Fitting a nanobody to a helix and its flanking loops

A protein surface that mixes charged side chains, small hydrophobic groups and exposed backbone poses a problem of balance. A binder has to cover the nonpolar parts without stripping water from polar groups for which it offers no partner. The site considered here, on 4a-hydroxytetrahydrobiopterin dehydratase from the Patescibacteria group, is such a surface, and the binder is a nanobody of 121 residues. Every structure and every effect on binding described below comes from computation rather than experiment.

The target sequence is: MPAPEKLSAHHCVPCEGGVDPLTREEFSVYLPQVSEWQIKEEKSLEREFVCENFKDAVAFINQIAQVAESEGHHPDLYLHDYKKIRVTLSTHAIKGLSVNDFVLAVKIDALRSAHS

The starting nanobody is: QVQLVESGGGLVQAGGSLRLSCAASGFTDDPFIVYWYRQAPGKEREWVAAILLRLGTTRYADSVKGRFTISRDNAKNTVYLQMNSLKPEDTAVYYCNVVGLDEDGRPQQYWGQGTQVTVSA

Predicted structure:
Amino acid sequence: MPAPEKLSAHHCVPCEGGVDPLTREEFSVYLPQVSEWQIKEEKSLEREFVCENFKDAVAFINQIAQVAESEGHHPDLYLHDYKKIRVTLSTHAIKGLSVNDFVLAVKIDALRSAHS
Amino acid sequence: QVQLVESGGGLVQAGGSLRLSCAASGFTDDPFIVYWYRQAPGKEREWVAAILLRLGTTRYADSVKGRFTISRDNAKNTVYLQMNSLKPEDTAVYYCNVVGLDEDGRPQQYWGQGTQVTVSA
């Protein structure tokens, strides 16, 4: 099993109910690409971002919103402590993780990997 | 904390066999995958084999299929790489790489120190 394909080159696809969530073996191969994210109960990904200030935090939320709308897959966003954003990814229709959660996680990471 | 120790490397003639071990300790949760990688002098590290730990599914690079076998001994928390029909091009430092969660629940890659395998013509 060579290194998995870069998730950044993928796009989210509709995930309808009645499909099972990714199993531990199925999502395990994506884990090296999302090392900044916490894996919660094998059902969600979570990462906290610390922005420069409140205005920067709101700008970051808007960047995430653009990516989420473009992909058709949406995280939970929690702005707290004026500059911290907790992002949670899961696929509610299947009550667990889909490839979409990993794709969006990598794309959100890319918003802050180059320049802030 | 988490520790990985490779062993079993050495010098062997072509056609011979070696068994590498990757002993793991300090994990709080069962790891997800163990990989074996190798790196020859002047080359990039390359993937050799994997075992996905929940079901024990194994995968191999084409260059080692039929010659190498990865396995696990759950009682000892040890993963093995049995290397048969060794060739001079198998000469490299071999590393185990374990993917597991850290104490904060983030995926981490843990690497052993490496063990030298030298296959003489």

Residues are numbered sequentially along each chain, not by an antibody scheme. In the starting model, CDR1 and CDR2 meet the target's helical stretch from Arg24 to Pro32, while CDR3 reaches from the end of that stretch to the strand bearing Gln38 and Ile39. The binder's framework residue Trp47 lies against the target's N-terminus. Each round applies edits, chosen by a script, to the best design so far, called the reference.

Round 1 swaps in R54K, which is predicted to leave the nanobody a far weaker binder. Arg54 in CDR2 forms a salt bridge with target Glu42 and lies against target Arg24 despite their like charges. The variant cannot be placed reliably on the target. Lysine keeps the charge, so the reach or shape of arginine may matter in this setting.

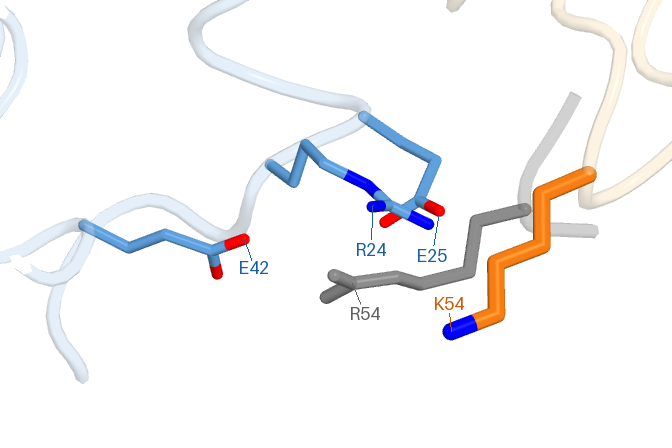
R54K is shown near target Arg24, Glu25 and Glu42, with the old side chain gray, the new one orange and the target's residues blue. Only one of the repeated predictions is pictured each time, with dashes for its possible hydrogen bonds; only those that persist from model to model count as bonds in the text.

Carrying I33Y/R54A/L101I in round 2, the binder forms a predicted interaction far weaker than that of the reference. The edits enlarge a CDR1 residue resting on target Ser28 and Val29, remove the binder's partner for target Glu42, and reshape a CDR3 residue near target Ile39. No dependable complex emerges, and the loss cannot be assigned to one edit.

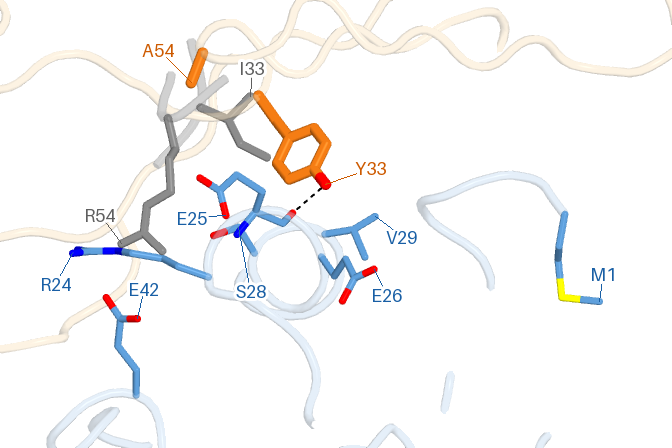
I33Y and R54A are shown with target residues including Arg24, Ser28, Val29 and Glu42.

Round 3 checks L101I alone in silico, and it looks like a large downgrade. Binder Leu101 only grazes target Ile39, and the variant has no well-defined placement, so the contacts do not explain the result. A branch closer to the backbone may disturb the conformation of CDR3.

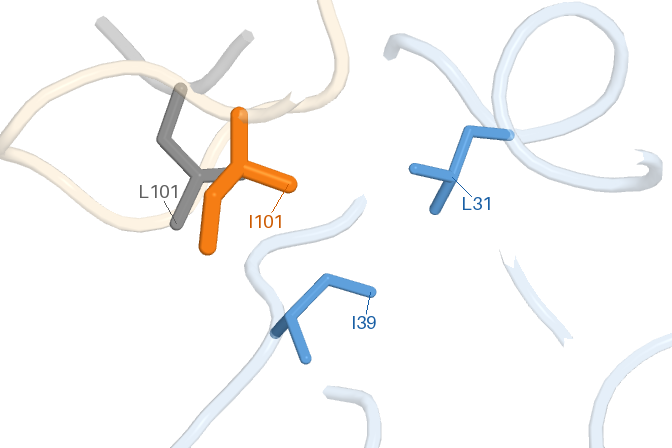
L101I is shown beside target Leu31 and Ile39.

Should the R54W/R106Y/P107L of round 4 be adopted, the target is expected to be held far more weakly. Besides giving up the salt bridge of binder Arg54, this set alters two CDR3 residues: Arg106, which hydrogen-bonds to the backbone of target Glu36, and Pro107, which nestles among target Leu31, Val34, Ser35 and Ile39. Losing the rigid proline could loosen the loop, but the variant's pose is too uncertain to tell.

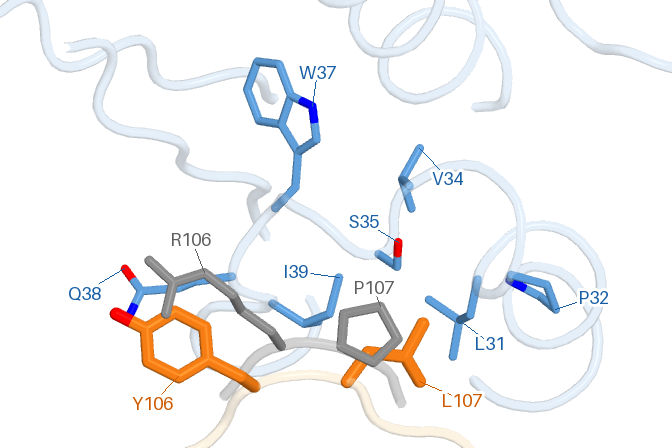
P107L and R106Y are overlaid on the earlier design's pose, near target Leu31, Ser35, Trp37, Gln38 and Ile39.

Swapping in F32Y/L52W/R106G in round 5 leaves a far weaker binder by prediction. In the reference, binder Phe32 contacts target Arg24, Phe27, Ser28 and Leu31, and binder Leu52 meets target Glu25. Added bulk against the helix and a more flexible CDR3 are both plausible causes, with no trustworthy model to separate them. The starting design remains the reference.

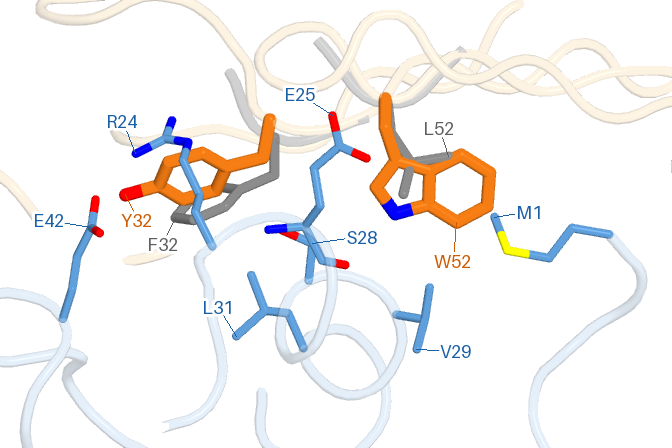
F32Y and L52W are overlaid on the earlier design's pose, near target Arg24, Glu25, Ser28 and Leu31.

With V34T in round 6, the binder forms a computed interaction stronger than that of the reference. Neither valine nor threonine at this CDR1 position keeps steady contact with the target, but binder Gln108 gains a hydrogen bond to the backbone of target Ser35. The benefit of this similarly shaped, more polar side chain therefore appears indirect. V34T is carried forward.

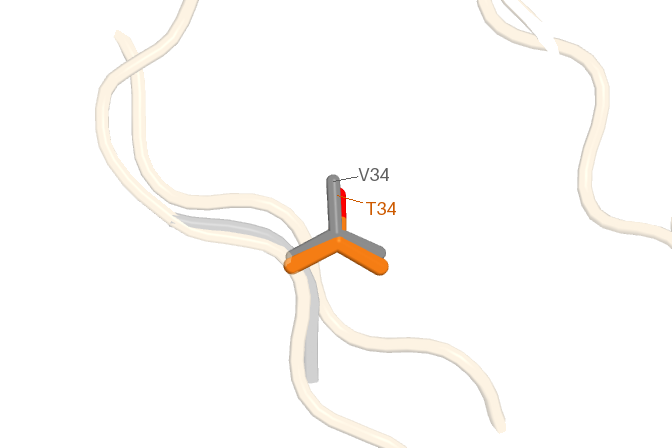
V34T is shown with no target residue close enough to be drawn.

Examined computationally in round 7, V99E looks like a severe downgrade. Val99 in CDR3 sits against target Leu31, and the glutamate variant finds no convincing pose. A likely reason is the cost of removing water from a carboxylate beside a hydrocarbon side chain that cannot compensate its charge.

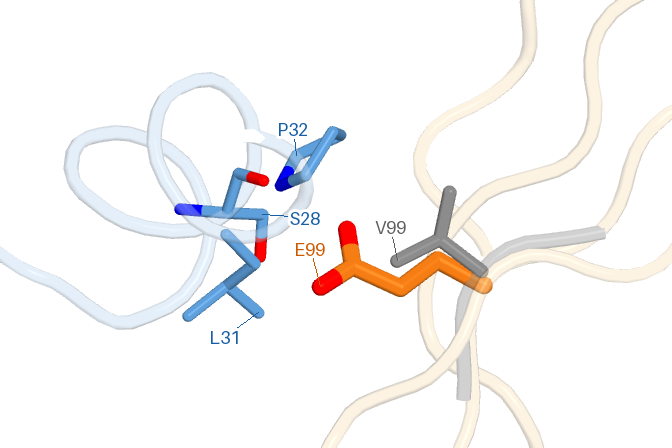
V99E is overlaid on the earlier design's pose, near target Ser28, Leu31 and Pro32.

If R59A is adopted, as round 8 tests, the target is predicted to be held about equally tightly. Alanine at this CDR2 position touches target Met1 as arginine does, suggesting that the long charged side chain adds little overall. The bond from binder Gln108 to target Ser35 disappears at no evident net cost. The reference keeps Arg59.

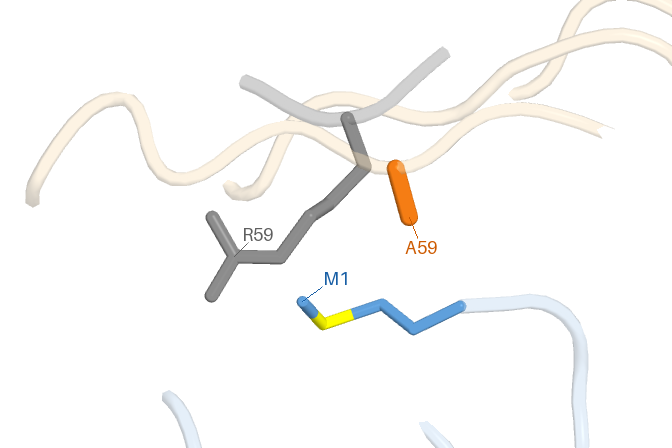
R59A is shown beside target Met1.

Round 9 swaps in F32P, which leaves the nanobody a weaker binder in the model. The proline keeps contact with target Ser28 but trades target Arg24 and Leu31 for Glu25. The pose shifts, and binder Asp30 and Pro31 lose their backbone hydrogen bonds to target Arg24. Proline may constrain CDR1 in a way that new contacts elsewhere do not repay.

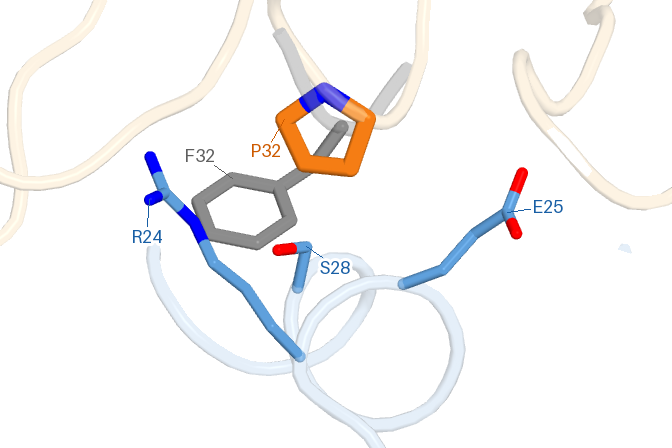
F32P is shown near target Arg24, Glu25 and Ser28, with the old binder overlaid on the new pose.

Carrying R59M in round 10, the binder makes a weaker predicted interaction than the reference does. Methionine still meets target Met1, and binder Gln108 again loses its hydrogen bond. Since alanine gives the same contact changes without a penalty, they do not account for this one.

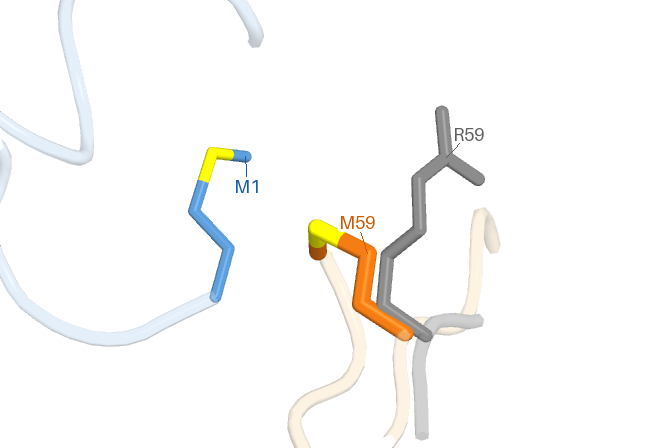
R59M is shown beside target Met1.

Round 11 checks L52V in silico, and it looks like a downgrade. Valine preserves the contact with target Glu25, but nearby binder Leu55 loses its backbone hydrogen bond to that glutamate. The shorter, beta-branched residue may support the CDR2 loop less well.

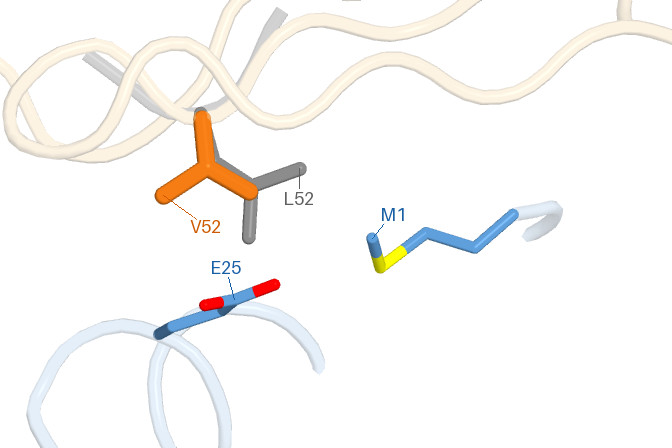
L52V is shown with target Met1 and Glu25.

Should Q108L be adopted in round 12, the modelled hold on the target is weaker. Leucine cannot replace the glutamine's hydrogen bond to the backbone of target Ser35 and finds no lasting contact. Binder Val99 and Leu101 gain nonpolar contacts, but CDR1 loses its backbone bonds to target Arg24, so the penalty may reflect a wider rearrangement.

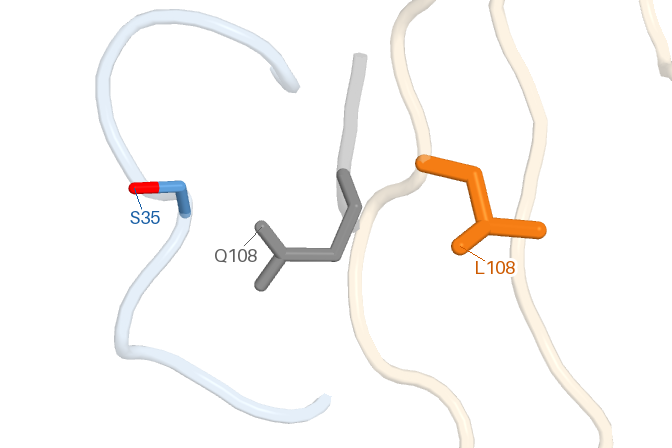
Q108L is shown beside target Ser35.

Introducing F32R in round 13 is predicted to leave a far weaker binder. The reference's phenylalanine covers target Arg24, Ser28 and Leu31, whereas arginine retains only Arg24 and brings a positive charge up against it. Repulsion and lost packing probably outweigh a new salt bridge between binder Asp30 and target Arg24.

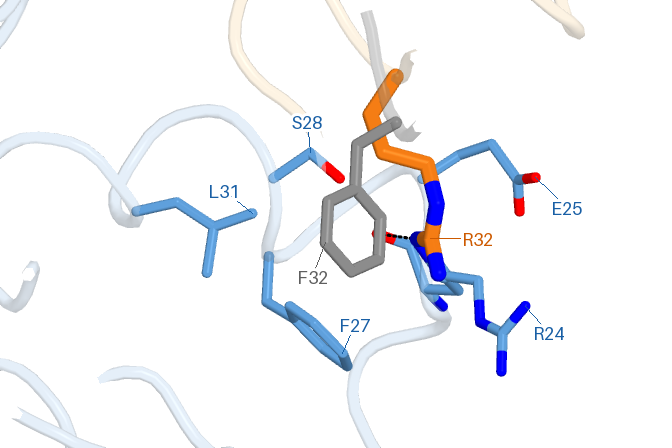
F32R is shown with target Arg24, Glu25, Phe27, Ser28 and Leu31.

Carrying F32L/I33L/R54K in round 14, the binder forms a predicted interaction far stronger than that of the reference. Binder Leu32 stays on target Arg24 and Ser28 while releasing Leu31, and binder Leu33 adds target Met1 to its position's contacts with Ser28 and Val29. Binder Lys54 lies against target Glu25, leaving behind both the Glu42 salt bridge and the like charge of Arg24. Meanwhile, target Arg24 exchanges its hydrogen bonds to the CDR1 backbone for a salt bridge with binder Asp30.

A better arrangement of charges around the helix is a reasonable inference, but no single edit can take the credit. R54K alone is strongly disfavored in the starting design, so its effect appears to depend on the surrounding sequence. All three edits join V34T in the reference.

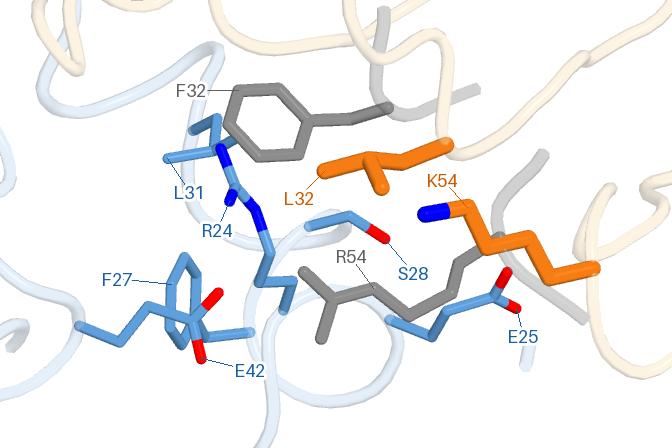
F32L and R54K are shown with target residues including Arg24, Glu25, Ser28 and Glu42.

Round 15 checks R59A in silico on this new background, and it looks like an upgrade. Position 59 moves from target Met1 to Pro2 and Ala3, while binder Trp47 settles on target Ala3 and Pro4 and binder Tyr35 on Pro4. The small side chain may let the target's N-terminus lie along these aromatic rings, an arrangement the same edit does not produce in round 8. R59A is now retained.

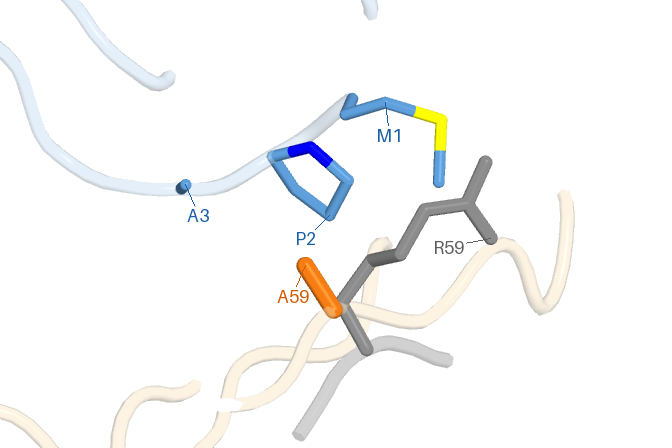
R59A is shown with target Met1, Pro2 and Ala3.

Should the Y35F/L55F/G100H of round 16 be adopted, the target is expected to be held far more weakly. Binder Phe35 keeps target Pro4 and adds Val29, and binder Phe55 remains on target Glu25. In CDR3, His100 has no steady partner where glycine brushes target Leu31. Binder Lys54 also loses target Glu25, and binder Ala50 loses target Pro2. Extra bulk may displace the loops, though the responsible edit is unresolved.

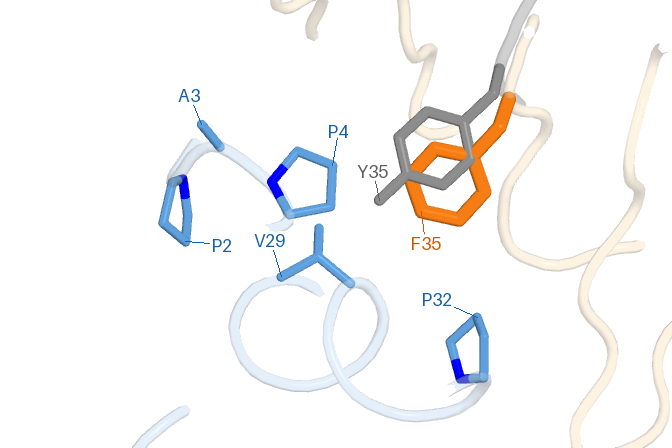
Y35F is shown with target Pro2, Ala3, Pro4, Val29 and Pro32.

Swapping in T57D in round 17 leaves a binder predicted to be about as good as the reference. Thr57 in CDR2 rests on target Met1, while aspartate only skims target Pro2. Tolerance of both a new charge and a lost contact suggests a peripheral position. Threonine stays.

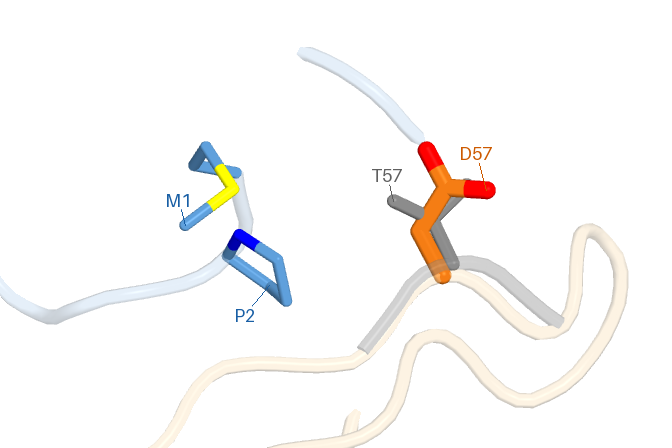
T57D is shown with target Met1 and Pro2.

With L33Y in round 18, the computed interaction is far weaker than that of the reference. Binder Leu33 fits against target Ser28 and Val29, and the tyrosine variant yields no reliable complex. The space over these small helix residues probably suits an aliphatic side chain better than a phenol ring, consistent with round 2.

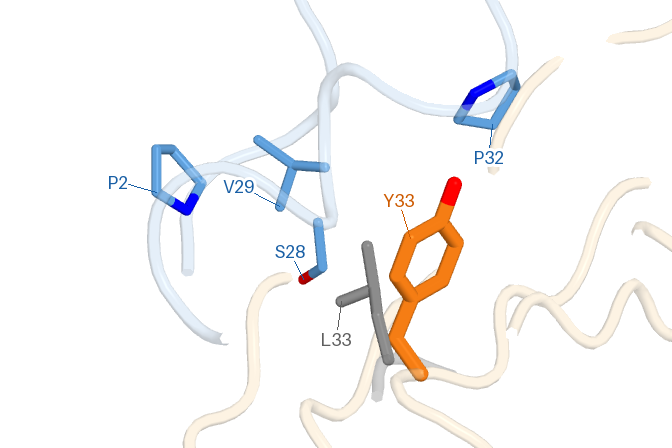
L33Y is shown with target Pro2, Ser28, Val29 and Pro32.

Checked in silico in round 19, D30W/Y35V/R106E looks like a large downgrade. The edits remove the binder's charge partner for target Arg24, take away the ring on target Pro4, and reverse the charge beside target Gln38. Any of these could contribute, and the variant's placement is too uncertain to distinguish them.

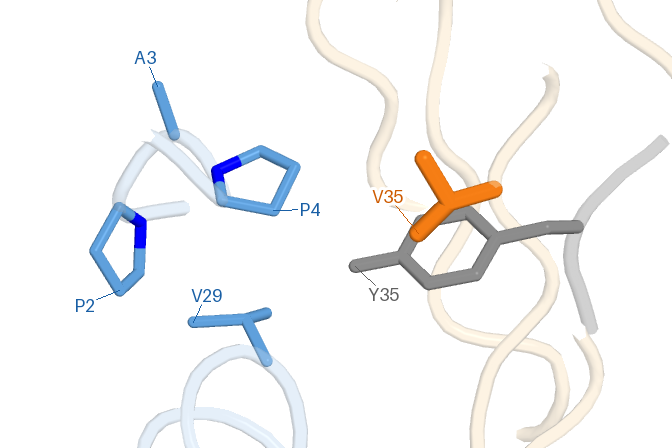
Y35V is shown with target Pro2, Ala3, Pro4 and Val29.

The best design overall is thus the reference established in round 15, carrying F32L/I33L/V34T/R54K/R59A. Its interface is modelled with confidence, and it is predicted to bind far better than the starting nanobody.

Its sequence is: QVQLVESGGGLVQAGGSLRLSCAASGFTDDPLLTYWYRQAPGKEREWVAAILLKLGTTAYADSVKGRFTISRDNAKNTVYLQMNSLKPEDTAVYYCNVVGLDEDGRPQQYWGQGTQVTVSA

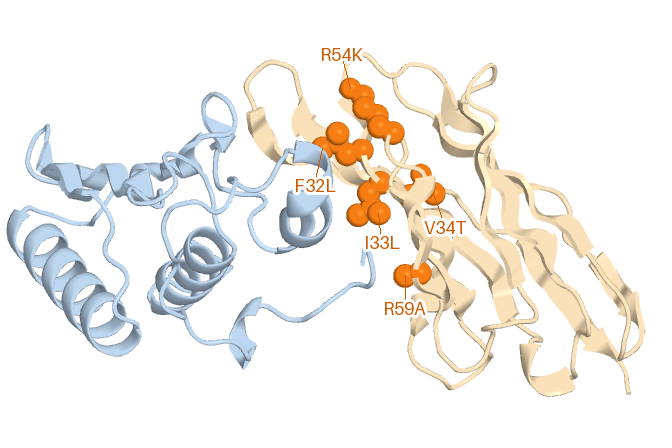
The whole final complex is shown with the target pale blue, the binder pale orange and the side chains that differ from the start as orange spheres.

Against the target's helix, the predictions favor medium-sized aliphatic side chains bordered by complementary charges. Binder Leu32 and Leu33 cover target Arg24, Ser28 and Val29, binder Asp30 pairs with target Arg24, and binder Lys54 lies by target Glu25, although the lysine is supported only in company with both leucines. On that background, the target's N-terminus is best accommodated by alanine at binder position 59, alongside the rings of Tyr35 and Trp47. Threonine at binder position 34 is favored without steady contact of its own.

In CDR3, the predictions favor keeping the original residues: nonpolar Val99, Leu101 and Pro107 around target Leu31, and Asp104 and Gly105 making backbone hydrogen bonds with target Gln38 and Ile39. On the binder, they disfavor arginine or proline at 32, tyrosine at 33, valine at 52, methionine at 59, glutamate at 99, isoleucine at 101 and leucine at 108. They also support retesting an edit once its neighbors change, since positions 54 and 59 each give different results on different backgrounds.